Designing a minibinder against pyrimidine dimer DNA glycosylase

The binder covers a largely helical face of pyrimidine dimer DNA glycosylase, together with the neighbouring loops and the target's N-terminus. This surface mixes nonpolar side chains with histidines and charged residues.

Target sequence: MRMWMVNPRVMCRQHLLGEHVEIHMLIGAIGRGKSVRGYLEKGLLEVHSLYSRHEELVEEMKRRGYCHRSDVEEKWRTVEKLGAIDRKKSLEELAKRCPRCKRRISENRN

The starting binder is a helical protein of 66 residues: MSIREELERLVEKGDVEAVVDFVVKHFGLSEDKRRQFLEMFDQFDDDFRQELMKKMSEIFNEYYEQ

Predicted complex (target, then binder):
């Protein structure tokens, strides 16, 4: 599991939907008091950004015509800062692992 | 049996590997994603694994309700 935190428009369908489901799984784990320390230590989770990232993903899913009904509770809008994601490193890793995302990233440049 | 009904049946059995395999196959996900999901489920106790599988199933089924 991880948050990519890159521009959703550069994500292929599998990575876009994958991050969306993984955000719900991270929220579920944190809400149940389960440890997420491994994700925090690896720079894969930013707890205070879960709500806003979910909203960004949903907006792109709607733009593409993907079905969505799973909402995130409003209480996640204002949670304590915990974790940090290096968005530049995240974008580089996404392009390295996924040819579809790499192509979309290059097309998004002027 | 529909894709939704089959996935729900696998979740009810509590077979994490079968649920992950079904999702990976049906969504065309990579072996790296399969391994990541299995590792994620290994971190949690049985009760939470069951809840998490149910949530995953609900979200994946949403993607096909159009």
């Amino acid at each position: 599991m991880r948050m990519w935190m890159v521009n959703p428009r550069v994500m292929c369908r599998q990575h876009l939907l994958g991050e969306h489901v993984e955000i719900h799984m991270l929220i579920g784990a944190i809400g149940r008091g389960k440890s997420v320390r491994g994700y925090l230590e690896k720079g894969l989770l930013e707890v205070h950004s879960l709500y806003s990232r979910h909203e960004e993903l949903v907006e792109e899913m709607k733009r593409r015509g993907y079905c969505h009904r799973s909402d995130v509770e409003e209480k996640w809008r204002t949670v304590e800062k915990l974790g940090a994601i290096d968005r530049k490193k995240s974008l580089e890793e996404l392009a390295k692992r996924c040819p579809r995302c790499k192509r979309r990233i290059s097309e998004n440049r002027n | 049996m529909s894709i939704r009904e089959e996935l729900e049946r696998l979740v009810e059995k509590g077979d994490v590997e079968a649920v992950v395999d079904f999702v990976v196959k049906h969504f065309g996900l990579s072996e790296d994603k399969r391994r990541q999901f299995l590792e994620m489920f290994d971190q949690f106790d049985d009760d939470f694994r069951q809840e998490l599988m149910k949530k995953m199933s609900e979200i994946f089924n949403e993607y096909y309700e159009q």

All structures here are computer models, and every effect on binding is predicted from them rather than measured. Each candidate makes one substitution in the working design, meaning the best binder so far.

1. Binder F27, in helix 2, only grazes target Q14. What does F27->L do? It is predicted to be tolerated, with no clear gain, so the working design keeps phenylalanine. Leucine rests against target L17, while contacts elsewhere are both made and lost. These changes may roughly cancel.

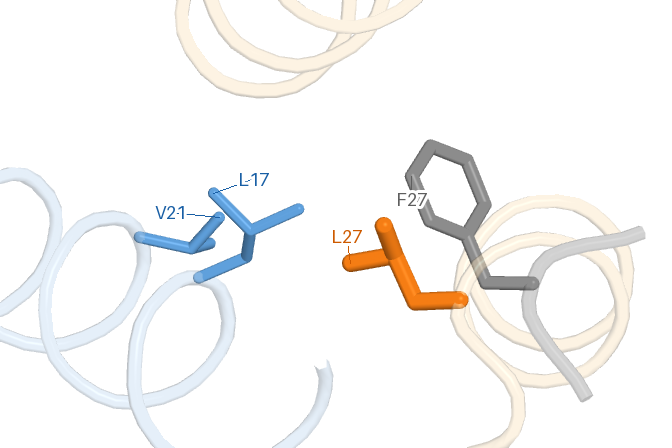
F27->L beside target L17 and V21, with the old side chain in gray, the new one in orange and target residues in blue. Throughout, dashed lines are the polar contacts of just the one model drawn; only those that persist from model to model count as bonds in the text.

2. Binder L29 sits in a loop against target Q14. How does L29->F fare? This candidate is expected to be a stronger binder and becomes the working design. The ring keeps Q14 and reaches target G18, while binder F27 gains a backbone hydrogen bond to target Q14 and contact with target L17. Glycine has no side chain, so G18 probably leaves a hollow that phenylalanine fills better than leucine.

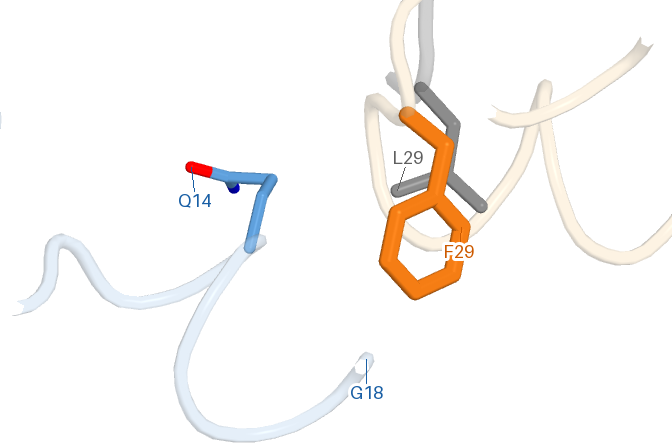
L29->F with target Q14 and G18.

3. In helix 3, binder M40 lies against target M1 and M25. What follows from M40->L? The substitution is predicted to be highly damaging. Leucine touches the same methionines, so the contacts do not explain the loss. Its shorter, branched shape may fill the space less well.

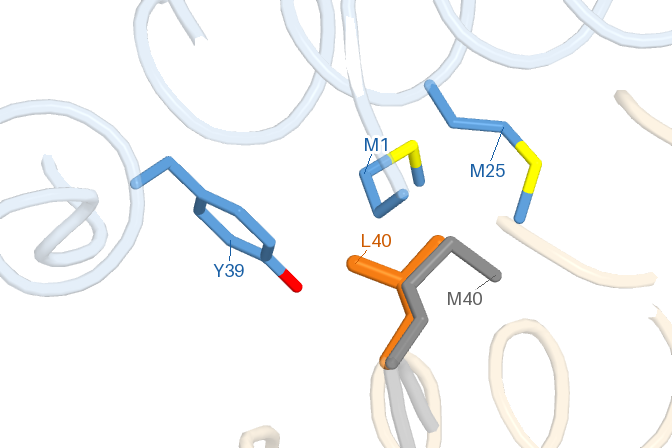
M40->L with target M1, M25 and Y39.

4. Binder E51, in helix 4, lies along target R32 and forms a salt bridge with it. What is the effect of E51->L? A weaker binder is expected. Leucine still touches the arginine but cannot pair with its charge, which suggests that packing does not fully replace the salt bridge.

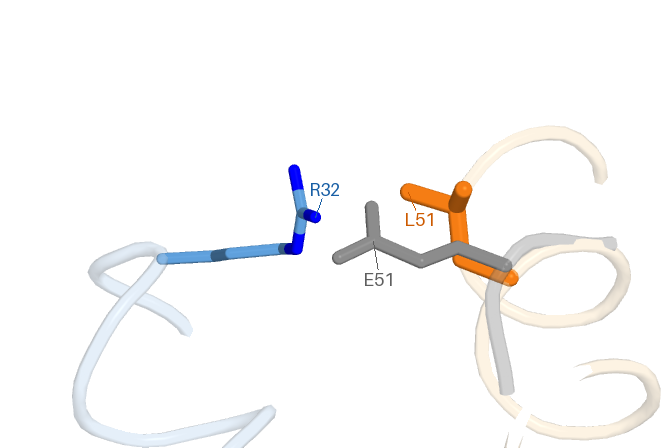
E51->L with target R32.

5. Binder I59, also in helix 4, contacts target V21 and H24. How does I59->K compare? It is predicted to be severely damaging, and the binder can no longer be placed reliably on the target. A likely cause is the cost of burying a charge where isoleucine supplies nonpolar packing.

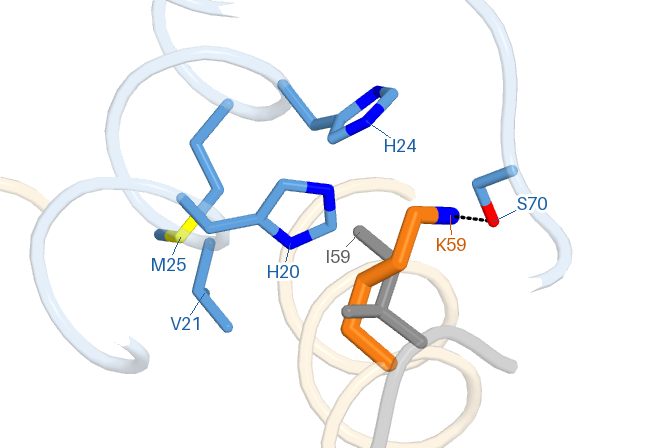
I59->K with target H20, V21, H24, M25 and S70.

6. One helical turn earlier, binder K55 rests on target H24 and M25. What happens when K55->E reverses its charge? The candidate is expected to be a much weaker binder. No dependable bound arrangement emerges, so any explanation is tentative. Glutamate may lack the reach of lysine's long hydrocarbon stem, or its charge may be unsuitable here.

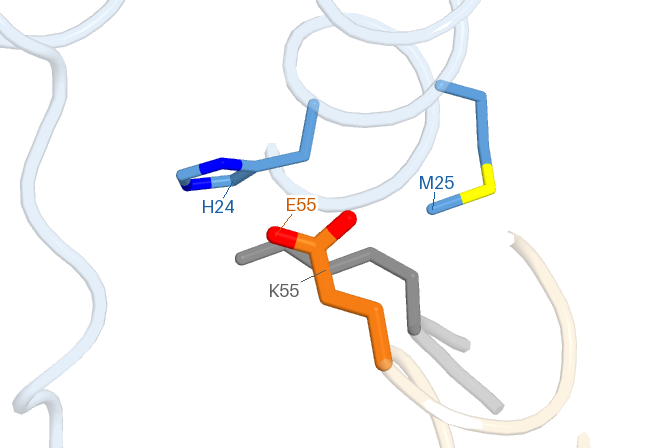
K55->E overlaid on the earlier design's pose, with target H24 and M25.

7. Binder E62, late in helix 4, touches target R69 and S70, hydrogen bonding to their backbones and to the serine side chain. What comes of shortening it with E62->D? The substitution is predicted to be advantageous and joins the working design. Aspartate retains only packing against R69 in this model, and binder K55 loses target H24, so the contacts do not account for the gain. Perhaps the shorter side chain gives up less freedom on binding.

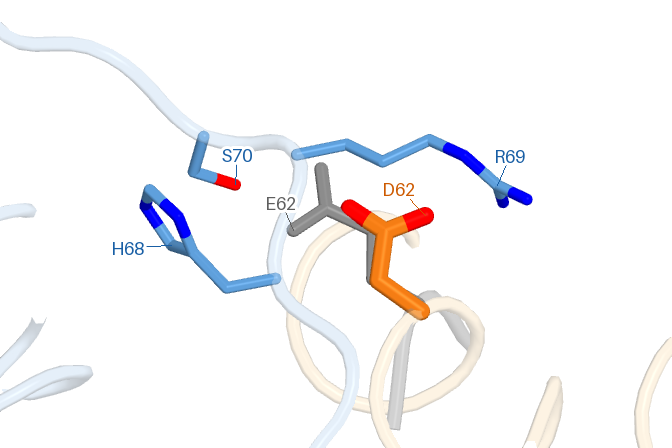
E62->D with target H68, R69 and S70.

8. Next along the helix, binder Y63 nestles against target L17, H20 and M61, with hydrogen bonds to H20 and the L17 backbone. What does Y63->F do? It is predicted to be very damaging, leaving the binder's placement uncertain. Only the hydroxyl is removed, so its hydrogen bonding probably helps anchor this end of the helix.

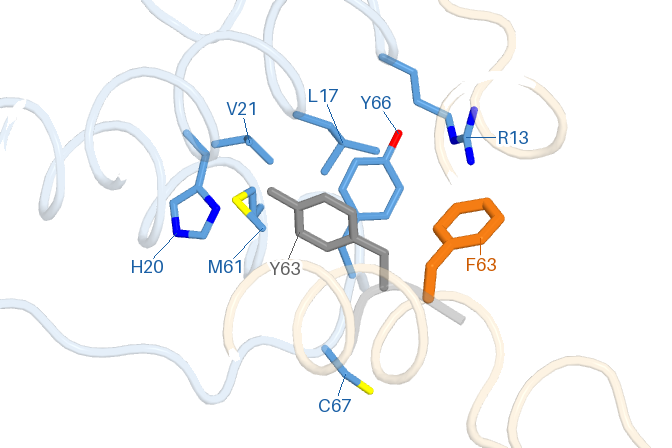
Y63->F with target residues including R13, L17, H20, M61 and Y66.

9. Binder R4, in helix 1, has no consistent contact with the target. How does R4->A turn out? A much weaker binder is expected. Alanine makes no lasting contact either, but binder M56 and I59 lose target M25 and V21, respectively, while binder D62 gains a hydrogen bond to target S70. An indirect effect on the fold or overall charge is possible, though the cause is unclear.

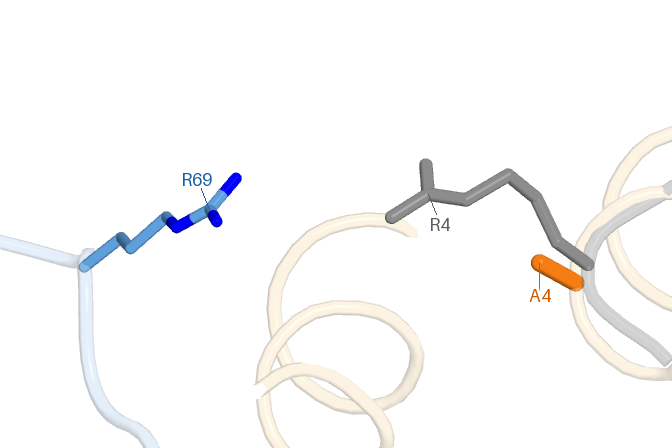
R4->A with target R69.

10. Binder F29 covers target Q14 and G18 from its loop. What is the result of enlarging the ring with F29->W? The substitution is predicted to be strongly damaging. Tryptophan keeps those partners and adds a hydrogen bond to the Q14 backbone, but the binder shifts, and its F44 and I59 lose target A29 and V21, respectively. The site seems to have room for phenylalanine, while a larger ring disturbs packing elsewhere.

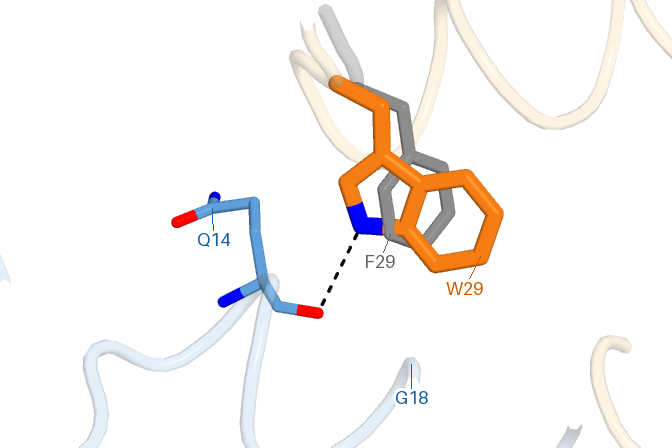
F29->W with target Q14 and G18.

11. Binder D45, in the loop between helices 3 and 4, forms a salt bridge with target K34. What happens with D45->G? It is predicted to be tolerated, and the working design stays as it is. The bridge disappears, but binder F44 gains contact with target M1 and Y39, and the backbone of binder D47 hydrogen bonds to target R32. A more flexible loop may make up for the lost charge pair.

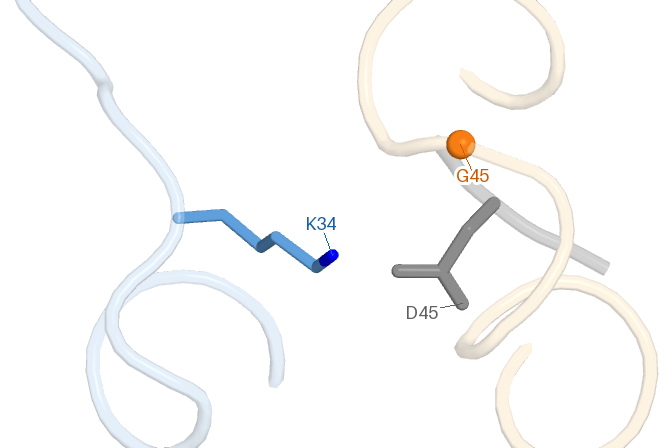
D45->G with target K34.

12. In helix 3, binder K33 makes a salt bridge with target E22. Where does K33->E leave the design? It is expected to be a far weaker binder, and the model offers no trustworthy bound position. The substitution probably turns attraction into repulsion by setting two carboxylates opposite each other.

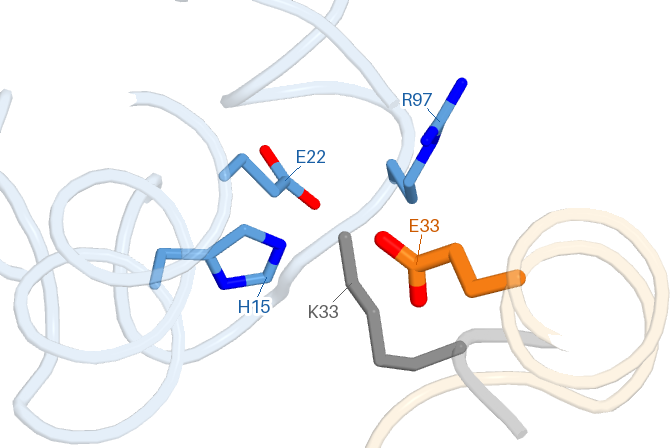
K33->E with target H15, E22 and R97.

13. Binder F48, in helix 4, spreads across target G28, A29, R32 and K34. What does F48->Q change? The effect is predicted to be highly damaging. Glutamine touches R32 and hydrogen bonds to K34, but gives up G28 and A29. Those small residues likely form a shallow patch better suited to a flat nonpolar ring than to an amide.

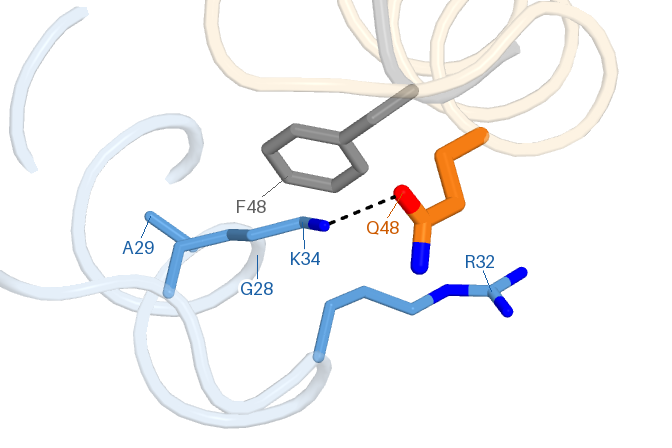
F48->Q with target G28, A29, R32 and K34.

14. Binder E51 still pairs with the charge of target R32. How does the similarly sized amide of E51->Q perform? It is predicted to be severely damaging, with no reliable model of the complex. Together with the leucine result, this points to a role for the negative charge. Glutamine may fare worse because it also lacks leucine's nonpolar packing.

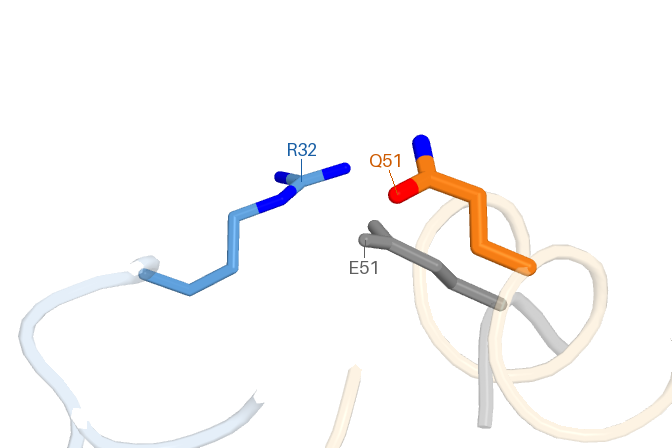
E51->Q with target R32.

15. Binder F27 now touches target L17 and hydrogen bonds through its backbone to target Q14. What does adding a hydroxyl with F27->Y do? The candidate is expected to bind about as well and is not carried forward. The backbone bond remains, while the L17 contact goes. Since leucine is also tolerated in the starting design, the exact side chain seems to matter little among those tried.

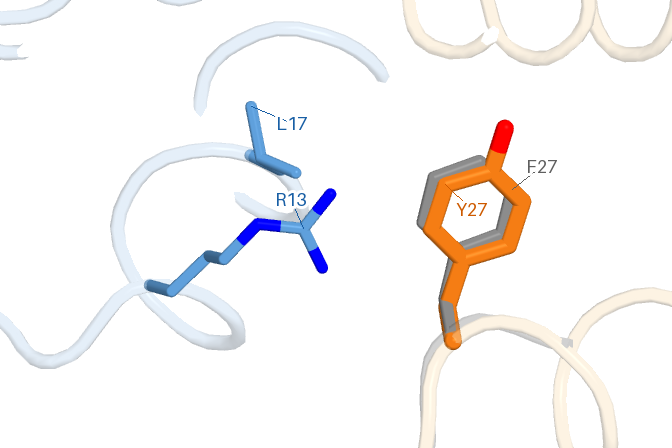
F27->Y with target R13 and L17.

16. Binder E65, in the C-terminal tail, forms a salt bridge with target R69. What follows from E65->G? The substitution is predicted to be damaging. Glycine merely brushes target C67, although binder K55 regains target H24. The lost charge pair, a looser tail or both could be responsible.

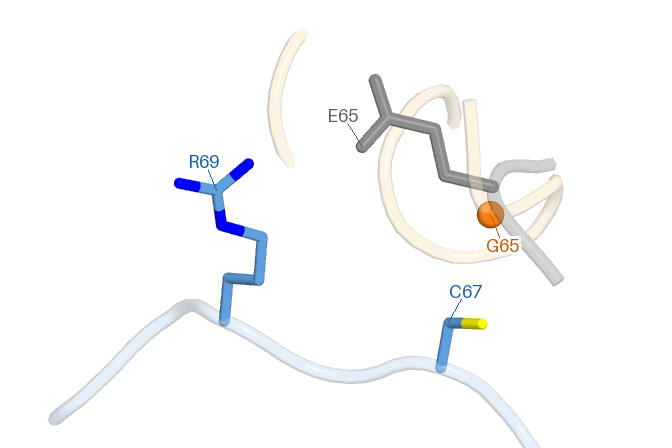
E65->G with target C67 and R69.

17. Binder M40 continues to contact target M1 and M25 from helix 3. How does M40->F fare? It is expected to give a much stronger binder and enters the working design. The ring keeps both methionines and extends to target A29 and Y39, which binder F44 and Q43, respectively, relinquish. Binder F29 also gains target L17, and binder K33 adds packing against target E22. A broad aromatic ring appears to fill this nonpolar site more completely than methionine or leucine.

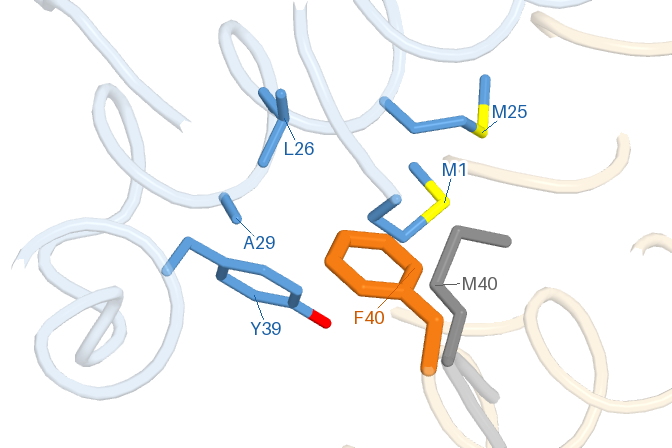
M40->F with target M1, M25, L26, A29 and Y39.

18. Binder K55 lies across target H24 and M25 in the current model. What is the effect of K55->Y? It is predicted to be very damaging. Tyrosine leaves both partners and only skims target G28. Binder F37 and F41 pick up target M25, but contacts with target L17, H20 and the R69 backbone are lost elsewhere. Taken with the glutamate result, this suggests that lysine's slender shape, and possibly its charge, suits the site.

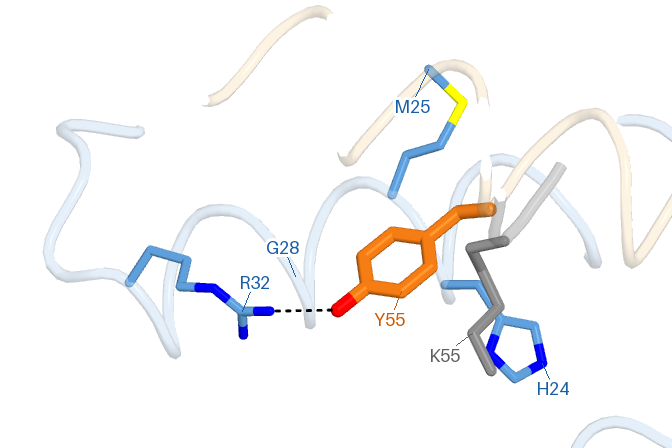
K55->Y with target H24, M25, G28 and R32.

The best design overall carries L29->F, E62->D and M40->F. It is expected to be a much stronger binder than the starting design, and its interface is modelled with confidence.

Final sequence: MSIREELERLVEKGDVEAVVDFVVKHFGFSEDKRRQFLEFFDQFDDDFRQELMKKMSEIFNDYYEQ

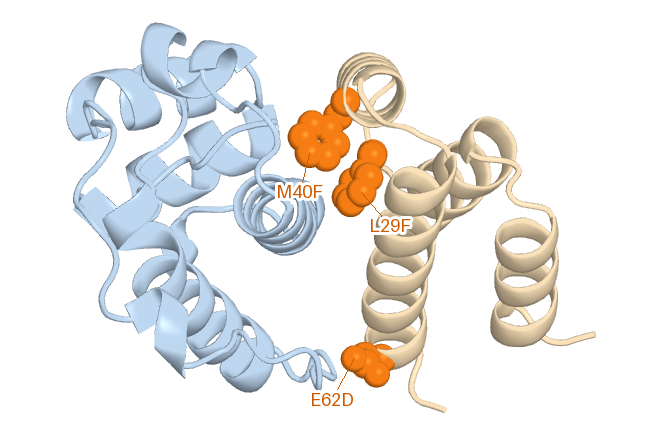
The whole final complex, with the target in pale blue, the binder in pale orange and the side chains that differ from the start as orange spheres.

Against this target, the predictions favor well-fitted nonpolar side chains along the helix bearing target G18, V21, M25 and A29. Phenylalanine is the preferred residue tried at binder positions 29, 40 and 48, with the largest gain at 40. Binder I59 supplies nonpolar packing against target V21, and the long, flexible binder K55 covers target H24 and M25.

Around this core, the predictions favor complementary polar groups: binder K33 opposite target E22, binder E51 opposite target R32, and the acidic binder D62 and E65 near the loop bearing target R69. Binder position 63 does better with tyrosine's hydroxyl. The exact partners vary between models. In the final one, binder Y63 hydrogen bonds to target R13, binder D62 hydrogen bonds to target S70 and the R69 backbone, and binder E65 rests on target C67.

Binder positions 27 and 45 allow some variation. Elsewhere in the binder, the predictions argue against tryptophan at 29, leucine at 40, glutamine at 48, lysine at 59, and glutamate or tyrosine at 55. They also favor preserving the charges at 33, 51 and 65, and keeping binder R4 even though it has no steady partner on the target.